Researcher: This site mixes acidic side chains and amides with a small hydrophobic patch, so a binder must cover the patch while satisfying the polar groups beside it. The target is a fungal-type protein kinase domain-containing protein from Agaricomycetes, possibly just one domain of it.

Target sequence: MPYDPTIQTEAQYVDNLGSSATEDKFHATYNGILAHWFPTSRGYIIDHQEPEYIIVRHAGGYRNPLLIVELKRPSKWTAAGQNEVLDDLQTYIEGQFKPTQYNTIYGVGGIGLYWMVCKMEKSGGPQPTLVLDWQNNIASDASYTQFQTIANLVYNII

Starting minibinder, 66 residues: VLSRNEQFQLRYAIYRLRKKPKIPSPDSKTGRRLAGLDRDQFWRRVARRRARAARRLAELLRKAAQ

Co-folded model of the target and the binder:
């Protein structure tokens, strides 16, 4: 099932901006996608702490971070930029291990419309672990199906 | 033969070991936290992360040599 046409139209708009686009141009696309999977009706809050997004679930009187999203501008689509995203995700995820009650936090790295997923565990070994390797166009129908799998993993964190 | 995750971790471990640690900008979240009070904690964190990366790199290189 595809994302709402409005989300797809926004993604096409930012894709057309080209490789010189700044990171902020992608916020609306990622906001729309994150709100689709993590709505307040399911107990989620999207906390945009610039530069990262923190997806939080409120349950049992506790505020539990469980997913971090880090974005980079499209010009960072290089091996170095991919590692920079991962470095930032590791730092941000580790910073949320004390606040969260969960053992696992997922990370989504975005470079323009390219995206990937990793995870880290409080009890885990060398970090991070790959969950989904880089995919092109987070708003695509293929990415919708892949993100559905990721969202289900996040929903099942306890 | 290394799995996809193991190849991913190998590349990241190499990146970690090649990276020159820098004290973060005071304008960043990490830099604001490190405004003089957490400097020893920053360098201990850097050292811990590098040690973990070196161990993982050695482990993965040994497996790849099998």
């Amino acid at each position: 099932m595809p994302y709402d046409p409005t989300i797809q139209t926004e993604a096409q708009y930012v894709d057309n901006l080209g490789s010189s686009a700044t990171e902020d141009k992608f916020h609306a696309t990622y906001n729309g996608i994150l709100a689709h999977w993590f709505p307040t009706s399911r107990g989620y809050i999207i906390d945009h702490q610039e530069p990262e997004y923190i997806i939080v679930r409120h349950a049992g009187g506790y505020r539990n971070p469980l997913l971090i999203v880090e974005l980079k501008r499209p010009s960072k689509w290089t091996a170095a930029g991919q590692n920079e995203v991962l470095d930032d995700l590791q730092t941000y995820i580790e910073g949320q291990f004390k606040p969260t009650q969960y053992n696992t936090i997922y990370g989504v790295g975005g470079i323009g419309l390219y995206w990937m997923v990793c995870k880290m565990e409080k009890s885990g070994g060398p970090q991070p672990t790959l969950v989904l390797d880089w995919q092109n166009n987070i708003a695509s129908d293929a990415s919708y199906t892949q993100f559905q799998t990721i969202a289900n993993l996040v929903y099942n964190i306890i | 033969v290394l799995s996809r995750n193991e190849q991913f971790q190998l590349r990241y471990a190499i990146y970690r070991l090649r990276k020159k640690p820098k004290i973060p900008s005071p304008d960043s979240k990490t830099g604001r936290r490190l405004a003089g009070l957490d400097r020893d904690q920053f360098w201990r964190r850097v050292a811990r992360r590098r040690a973990r990366a070196a161990r993982r790199l050695a482990e993965l290189l040994r497996k790849a040599a099998q």

Modeller: All structures and binding effects here are computed, not measured. Each round is compared with the incumbent, the best design so far. Replaced residues belong to the binder, and their contact partners to the target.

Researcher: Arg4, in the first helix, rests against target Leu130 and Asp133. What does Arg4 to Pro do?

Modeller: Predicted binding is essentially unchanged, so Arg4 stays. Proline only grazes Leu130, suggesting that arginine's contacts here are dispensable.

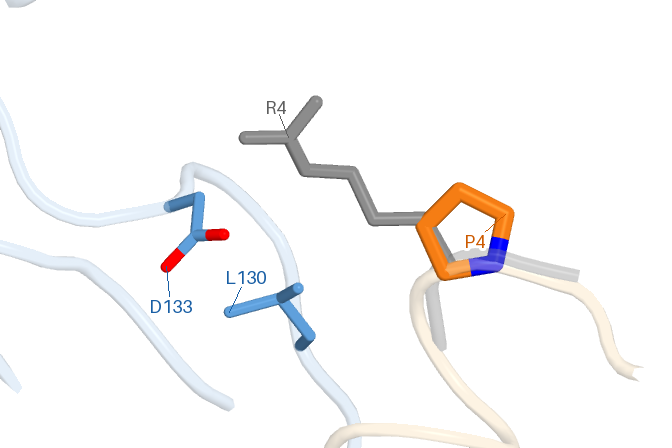
Arg4 to Pro near target Leu130 and Asp133, with the old side chain gray, the new one orange and target residues blue. Here and below, any dashes link polar atoms that lie close in one sampled model; the text counts only contacts that most of the models share.

Researcher: And Arg4 to Phe, against those same partners?

Modeller: That is predicted to impair binding and is dropped. The ring keeps both partners, but binder Asn5 loses its packing on Leu130, and binder Tyr15 its hold on Asp87. The rigid bulk may shift the helix.

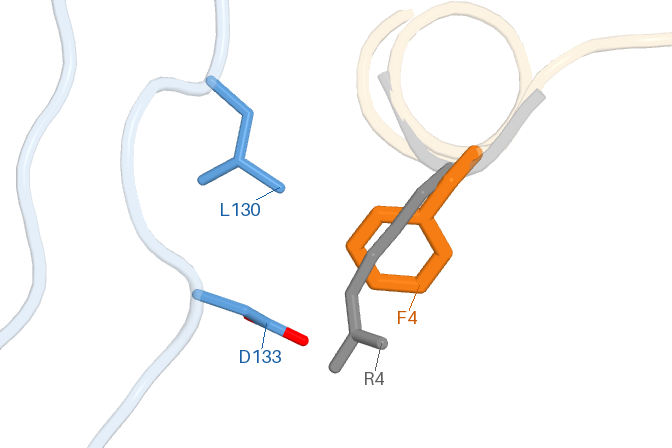
Arg4 to Phe beside target Leu130 and Asp133.

Researcher: Next come Phe8 to Leu and Lys29 to Phe. Phe8 covers target Leu86, Met116, Pro128 and Leu130, while Lys29, in the second helix, has no consistent partner.

Modeller: The pair is predicted to impair binding severely and is discarded. No reliable bound arrangement emerges. Leucine may underfill the hydrophobic patch, but either replacement could be responsible.

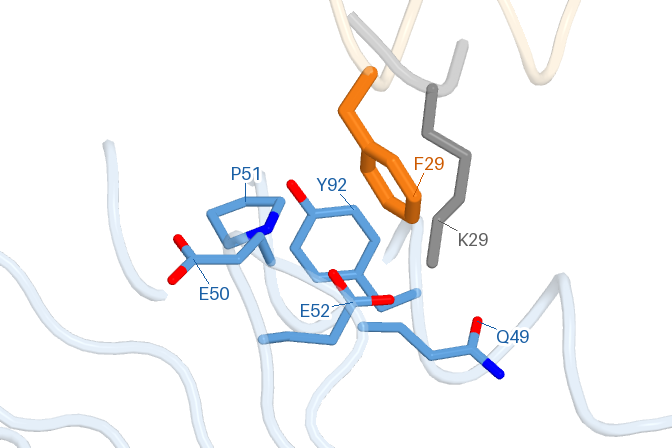
Lys29 to Phe, with target Gln49, Glu50, Pro51, Glu52 and Tyr92.

Researcher: Arg16, in the first helix, forms a salt bridge with target Asp87 and a hydrogen bond with Gln90. What about Arg16 to Gln?

Modeller: It is predicted to improve binding and gives a new incumbent. Glutamine hydrogen-bonds to Gln90 and Gln127. Binder Tyr15 loses its hydrogen bond to Asp87 but gains packing on Glu84, and binder Arg49 bonds to Asp87's backbone. A shorter, neutral amide may fit better where several basic side chains crowd one acid.

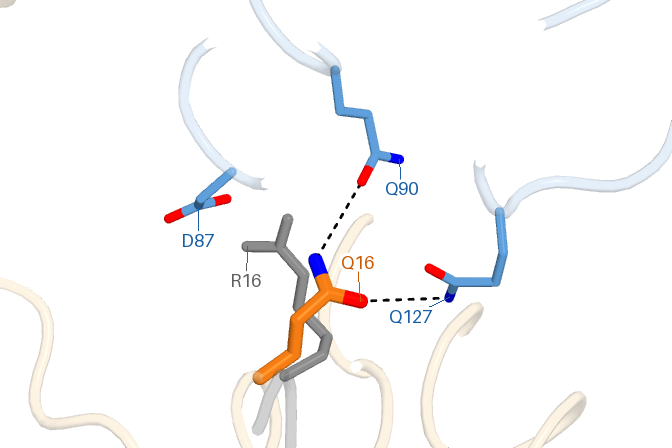
Arg16 to Gln among target Asp87, Gln90 and Gln127.

Researcher: How about Asn5 to Met with Arg49 to Gln? Asn5 touches target Thr129 and Leu130, bonding to the latter's backbone. Arg49, in the third helix, forms salt bridges with Asp87 and Glu94, lies against Gln90 and hydrogen-bonds to Thr91.

Modeller: Together they are predicted to impair binding greatly, so neither is kept. Methionine still packs, but its side chain cannot make that hydrogen bond. Glutamine merely brushes Gln90 and Glu94, and binder Gln9 loses its bond to Pro128's backbone. Lost polar anchoring is a plausible cause, though the blame cannot be divided.

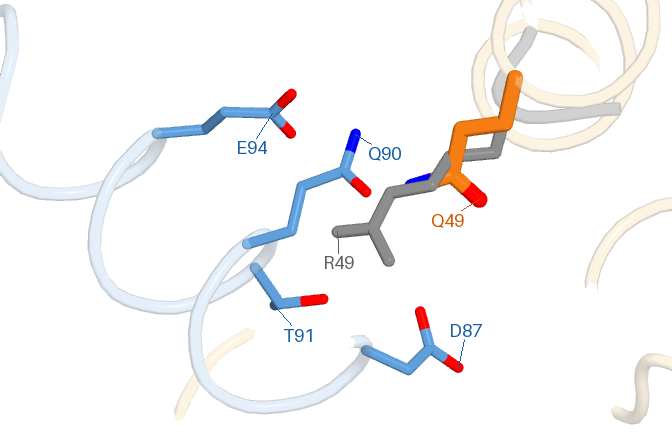
Arg49 to Gln, with target Asp87, Gln90, Thr91 and Glu94.

Researcher: Take Tyr12 to Trp with Lys19 to Ile. Tyr12 nestles against target Leu86, Asp87, Gln127 and Pro128 and hydrogen-bonds to Gln90. Lys19, in a loop, pairs with Asp87.

Modeller: The incumbent stays, as these are predicted to impair binding sharply. Tryptophan reaches Asn83 and bonds to Gln127 instead of Gln90, while binder Phe8 loses Met116. Isoleucine has no lasting contact. Either the larger ring or the missing salt bridge could be costly.

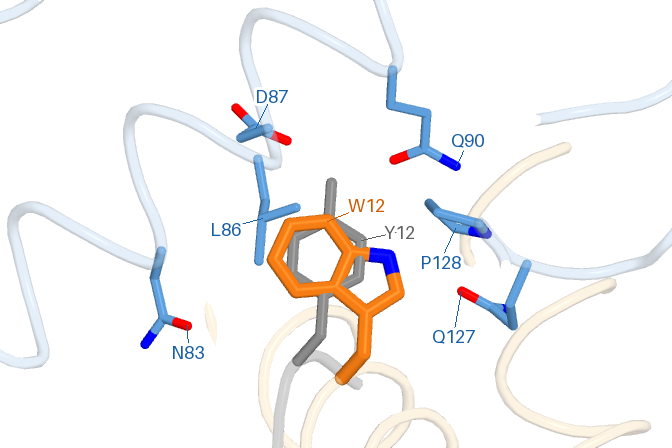
Tyr12 to Trp among target Asn83, Leu86, Asp87, Gln90, Gln127 and Pro128.

Researcher: What of Arg11 to Lys and Arg48 to His? Arg11 skims target Asn83, and Arg48 has no regular partner.

Modeller: Predicted binding hardly moves, and neither is adopted. Lysine also skims Asn83 and histidine stays unengaged, so both positions look peripheral.

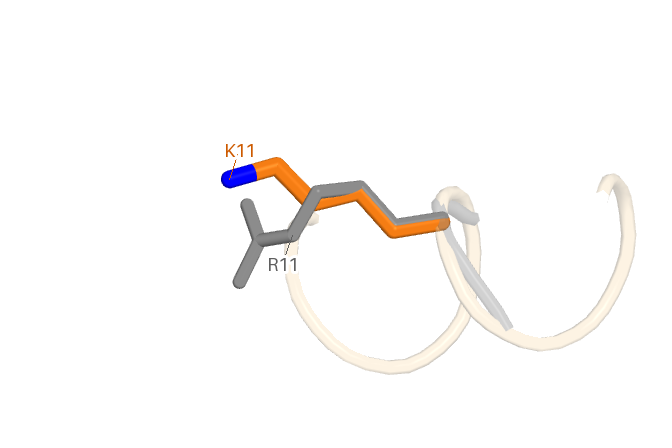
Arg11 to Lys, with no target residue close enough to draw.

Researcher: Now Lys19 to Arg and Arg56 to Gln. Lys19 has its salt bridge to target Asp87, and Arg56, in the third helix, leans on Gln127.

Modeller: This combination is predicted to impair binding badly and is set aside. Both new residues keep the old contacts, which leaves the size of the loss unexplained. Nearby, binder Gln16 switches from Gln90 to Asp87, while binder Gln9 and Tyr15 lose some packing.

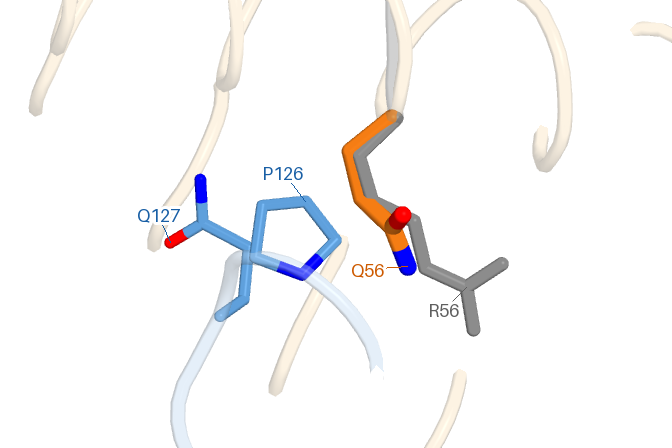
Arg56 to Gln beside target Pro126 and Gln127.

Researcher: Phe8 now sits on target Leu86, Met116 and Leu130. How does Phe8 to Met fare?

Modeller: Predicted binding is about level, and Phe8 remains. Methionine retains both leucines but loses Met116. A flexible hydrophobic chain can apparently stand in for the ring.

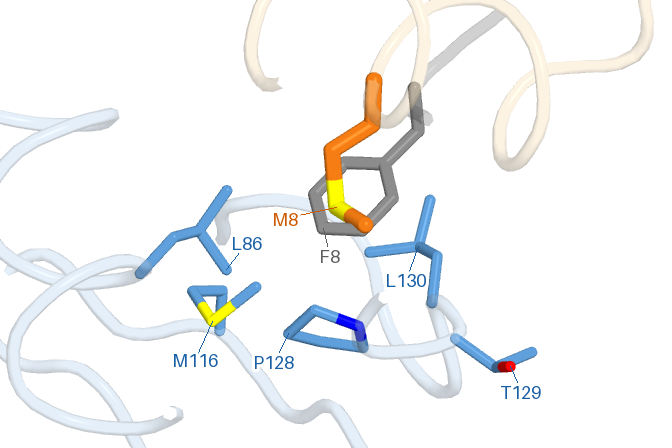
Phe8 to Met, with target Leu86, Met116, Pro128, Thr129 and Leu130.

Researcher: Consider Tyr12 to Met with Tyr15 to Thr. Tyr12 lies between target Leu86, Asp87, Gln127 and Pro128, bonded to Gln90. Tyr15 covers Asn83, Glu84 and Asp87.

Modeller: They are predicted to impair binding drastically and are rejected. No dependable binding mode appears. Removing both rings probably strips away too much packing surface, though their separate shares are unknown.

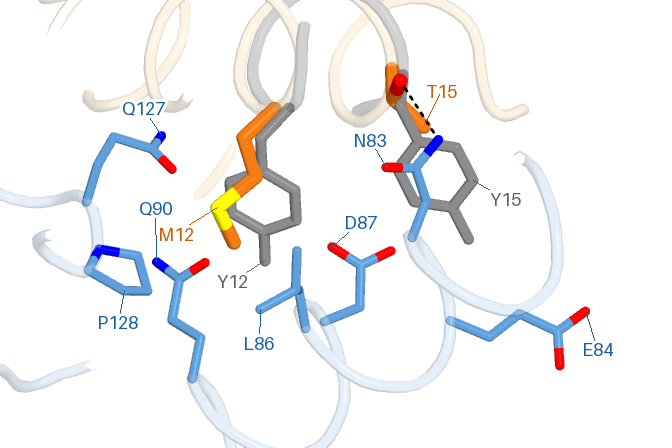
Tyr12 to Met and Tyr15 to Thr, with target Asn83, Glu84, Leu86, Asp87, Gln90, Gln127 and Pro128.

Researcher: Arg33, in the second helix, pairs with target Glu52 and touches Tyr92. What happens with Arg33 to Tyr?

Modeller: The prediction is much the same, so Arg33 stays. Tyrosine settles on Thr91 and Gly95, while binder Arg49 loses its bond to Asp87's backbone. New packing may offset the lost salt bridge.

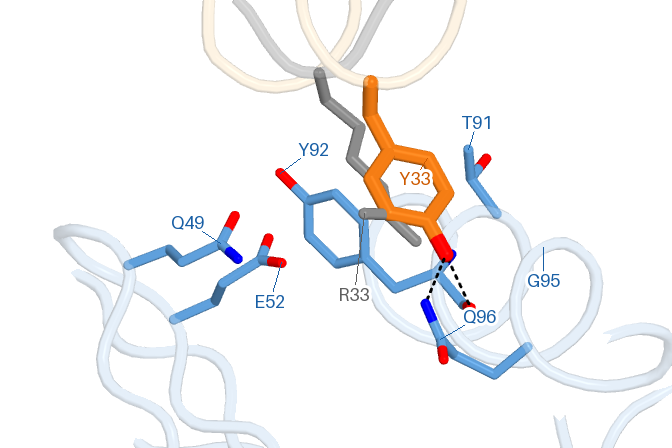
Arg33 to Tyr, with target Glu52, Thr91, Tyr92 and Gly95.

Researcher: Nearby, Thr30 just brushes target Tyr92. And Thr30 to Ile?

Modeller: No real change is predicted, and it is not retained. Isoleucine finds no steady partner, so its extra hydrophobic surface probably goes unused.

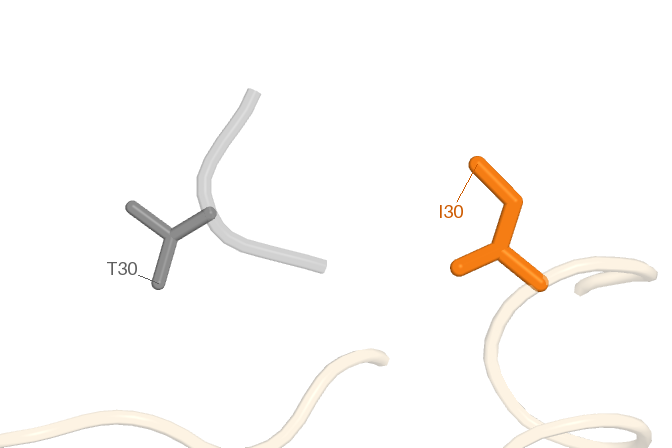
Thr30 to Ile, with the old binder laid onto the new pose and no target residue close enough to draw.

Researcher: Next are Gln16 to Arg and Arg33 to Glu. Gln16 bonds to target Gln90 and Gln127, while Arg33 contacts Glu52 and Tyr92.

Modeller: These are predicted to impair binding, leaving the incumbent in place. Arg16 regains Asp87, and binder Arg49 loses its salt bridge and backbone bond there, consistent with competition for that acid. Glu33 makes no stable contact and may be repelled by Glu52, but the reversal at position 16 could suffice.

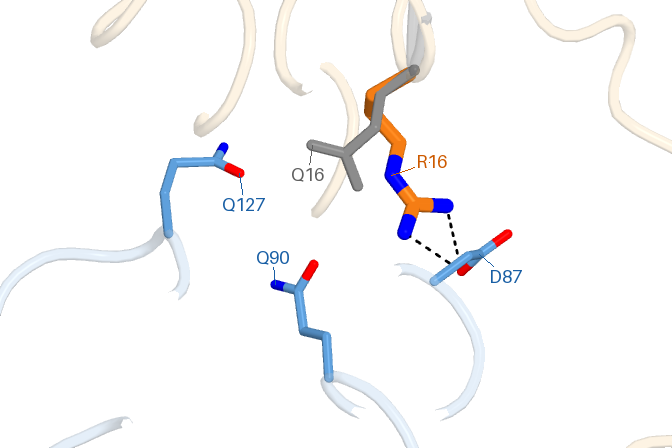
Gln16 to Arg among target Asp87, Gln90 and Gln127.

Researcher: What about Ala13 to Ser with Arg52 to Gln? Ala13, in the first helix, has no settled contact. Arg52, in the third, rests on target Pro126.

Modeller: The pair is predicted to improve binding, and both enter the incumbent. Serine hydrogen-bonds to Gln127, and Gln52 bonds to Gln90 while keeping Pro126. Binder Gln16 leaves those glutamines for Asp87. Neutral polar groups seem to suit these target amides, though neither replacement earns the credit alone.

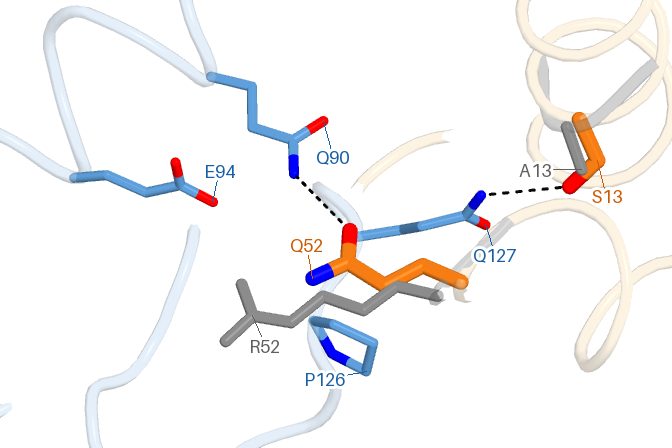
Arg52 to Gln and Ala13 to Ser, with target Gln90, Glu94, Pro126 and Gln127.

Researcher: In this incumbent, Thr30 has no consistent partner. What does Thr30 to Ile do here?

Modeller: Predicted binding holds about steady, and Thr30 stays. Isoleucine only grazes target Asp88 and Tyr92, probably too lightly to matter.

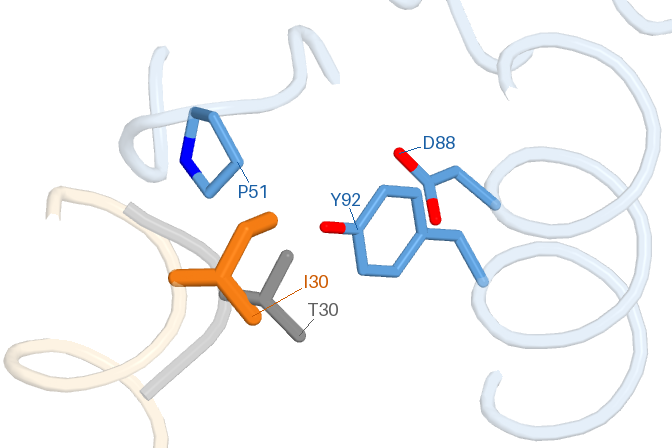
Thr30 to Ile near target Pro51, Asp88 and Tyr92.

Researcher: Take Arg49 to Met with Gln52 to Glu. Arg49 engages target Asp87, Gln90, Thr91 and Glu94. Gln52 bonds to Gln90 and touches Pro126.

Modeller: Both are dropped, being predicted to impair binding heavily as a pair. Methionine barely reaches Gln90, glutamate keeps only Pro126, and binder Gln9 loses its bond to Pro128's backbone. Removing a positive charge and adding a negative one probably suits this acidic surface poorly.

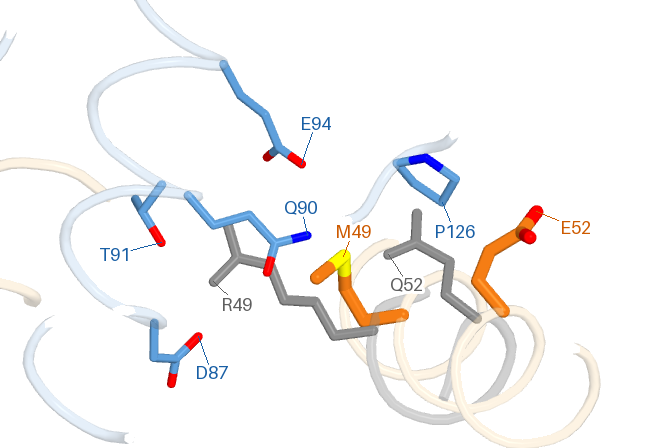
Arg49 to Met and Gln52 to Glu, with target Asp87, Gln90, Thr91, Glu94 and Pro126.

Researcher: And Tyr15 to Phe with Arg48 to Ser? Tyr15 lies on target Asn83, Glu84 and Asp87, while Arg48 skims Glu94.

Modeller: The predicted effect is negligible, and neither carries forward. Phenylalanine preserves the packing, so the hydroxyl seems unnecessary. Serine gives up only a marginal contact.

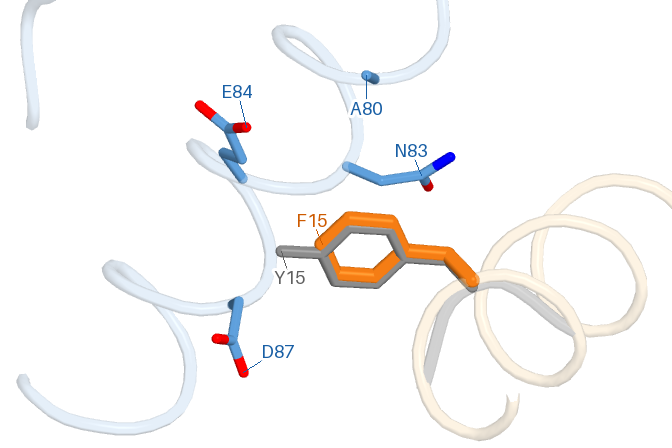
Tyr15 to Phe, with target Ala80, Asn83, Glu84 and Asp87.

Researcher: Arg33 now touches target Pro51 and Tyr92 and pairs with Glu52. How does Arg33 to Tyr compare in this setting?

Modeller: It comes out roughly even in the predictions, so Arg33 remains. Tyrosine keeps Pro51 and Tyr92, again suggesting that the salt bridge is optional.

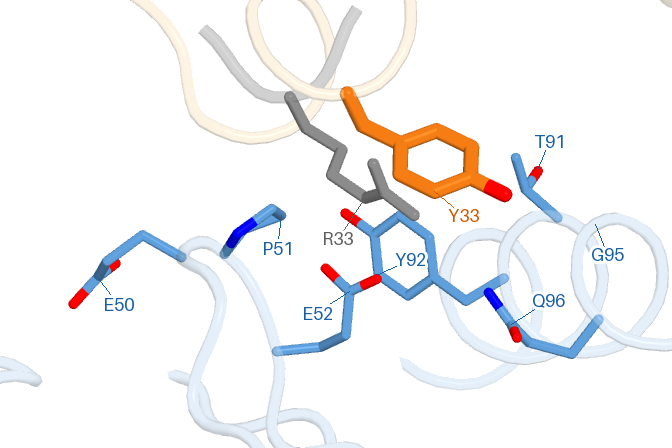
Arg33 to Tyr, with target Pro51, Glu52 and Tyr92.

Researcher: What of Arg4 to Leu with Lys29 to Ile? Arg4 rests on target Leu130. Lys29 now pairs with Glu23 and Glu70, touches Pro51 and bonds to Leu71's backbone, close to positively charged Lys72.

Modeller: Predicted binding barely differs, and the incumbent stands. Leucine brushes Leu130, and isoleucine keeps only Pro51. Relief from repulsion by Lys72 may partly offset the lost salt bridges.

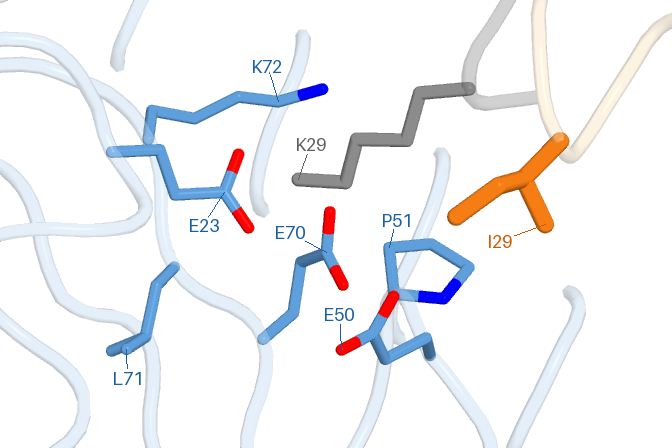
Lys29 to Ile, with target Glu23, Pro51, Glu70, Leu71 and Lys72.

Researcher: Which design is best overall?

Modeller: The one carrying Ala13 to Ser, Arg16 to Gln and Arg52 to Gln. It is predicted to improve binding over the start, with a confidently modelled interface.

Final sequence: VLSRNEQFQLRYSIYQLRKKPKIPSPDSKTGRRLAGLDRDQFWRRVARRRAQAARRLAELLRKAAQ

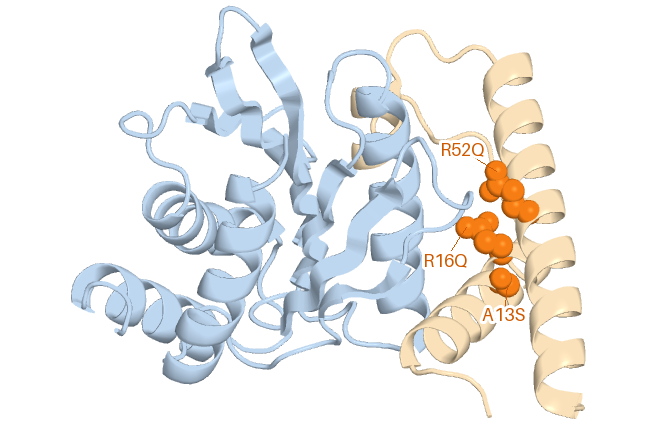
The whole final complex, with the target pale blue, the binder pale orange and side chains that differ from the start as orange spheres.

Researcher: So what does this target want from a binder?

Modeller: The predictions favor Phe or Met at binder position 8 over the target's Leu86 and Leu130, with Tyr at 12 and an aromatic ring at 15. Binder Asn5 and Gln9 hydrogen-bond to the target backbone. Neutral polar residues at binder positions 13, 16 and 52 suit target Gln127, Asp87 and Gln90, while binder Lys19 and Arg49 meet the acids Asp87 and Glu94. The case for keeping 5, 12, 19 and 49 rests on paired replacements.

Binder positions 11, 29, 30, 33 and 48 tolerate some change. The predictions argue against Phe at 4 and Arg at 16 and, less specifically, against removing both rings at 12 and 15, losing Arg49 or placing acids at 33 or 52.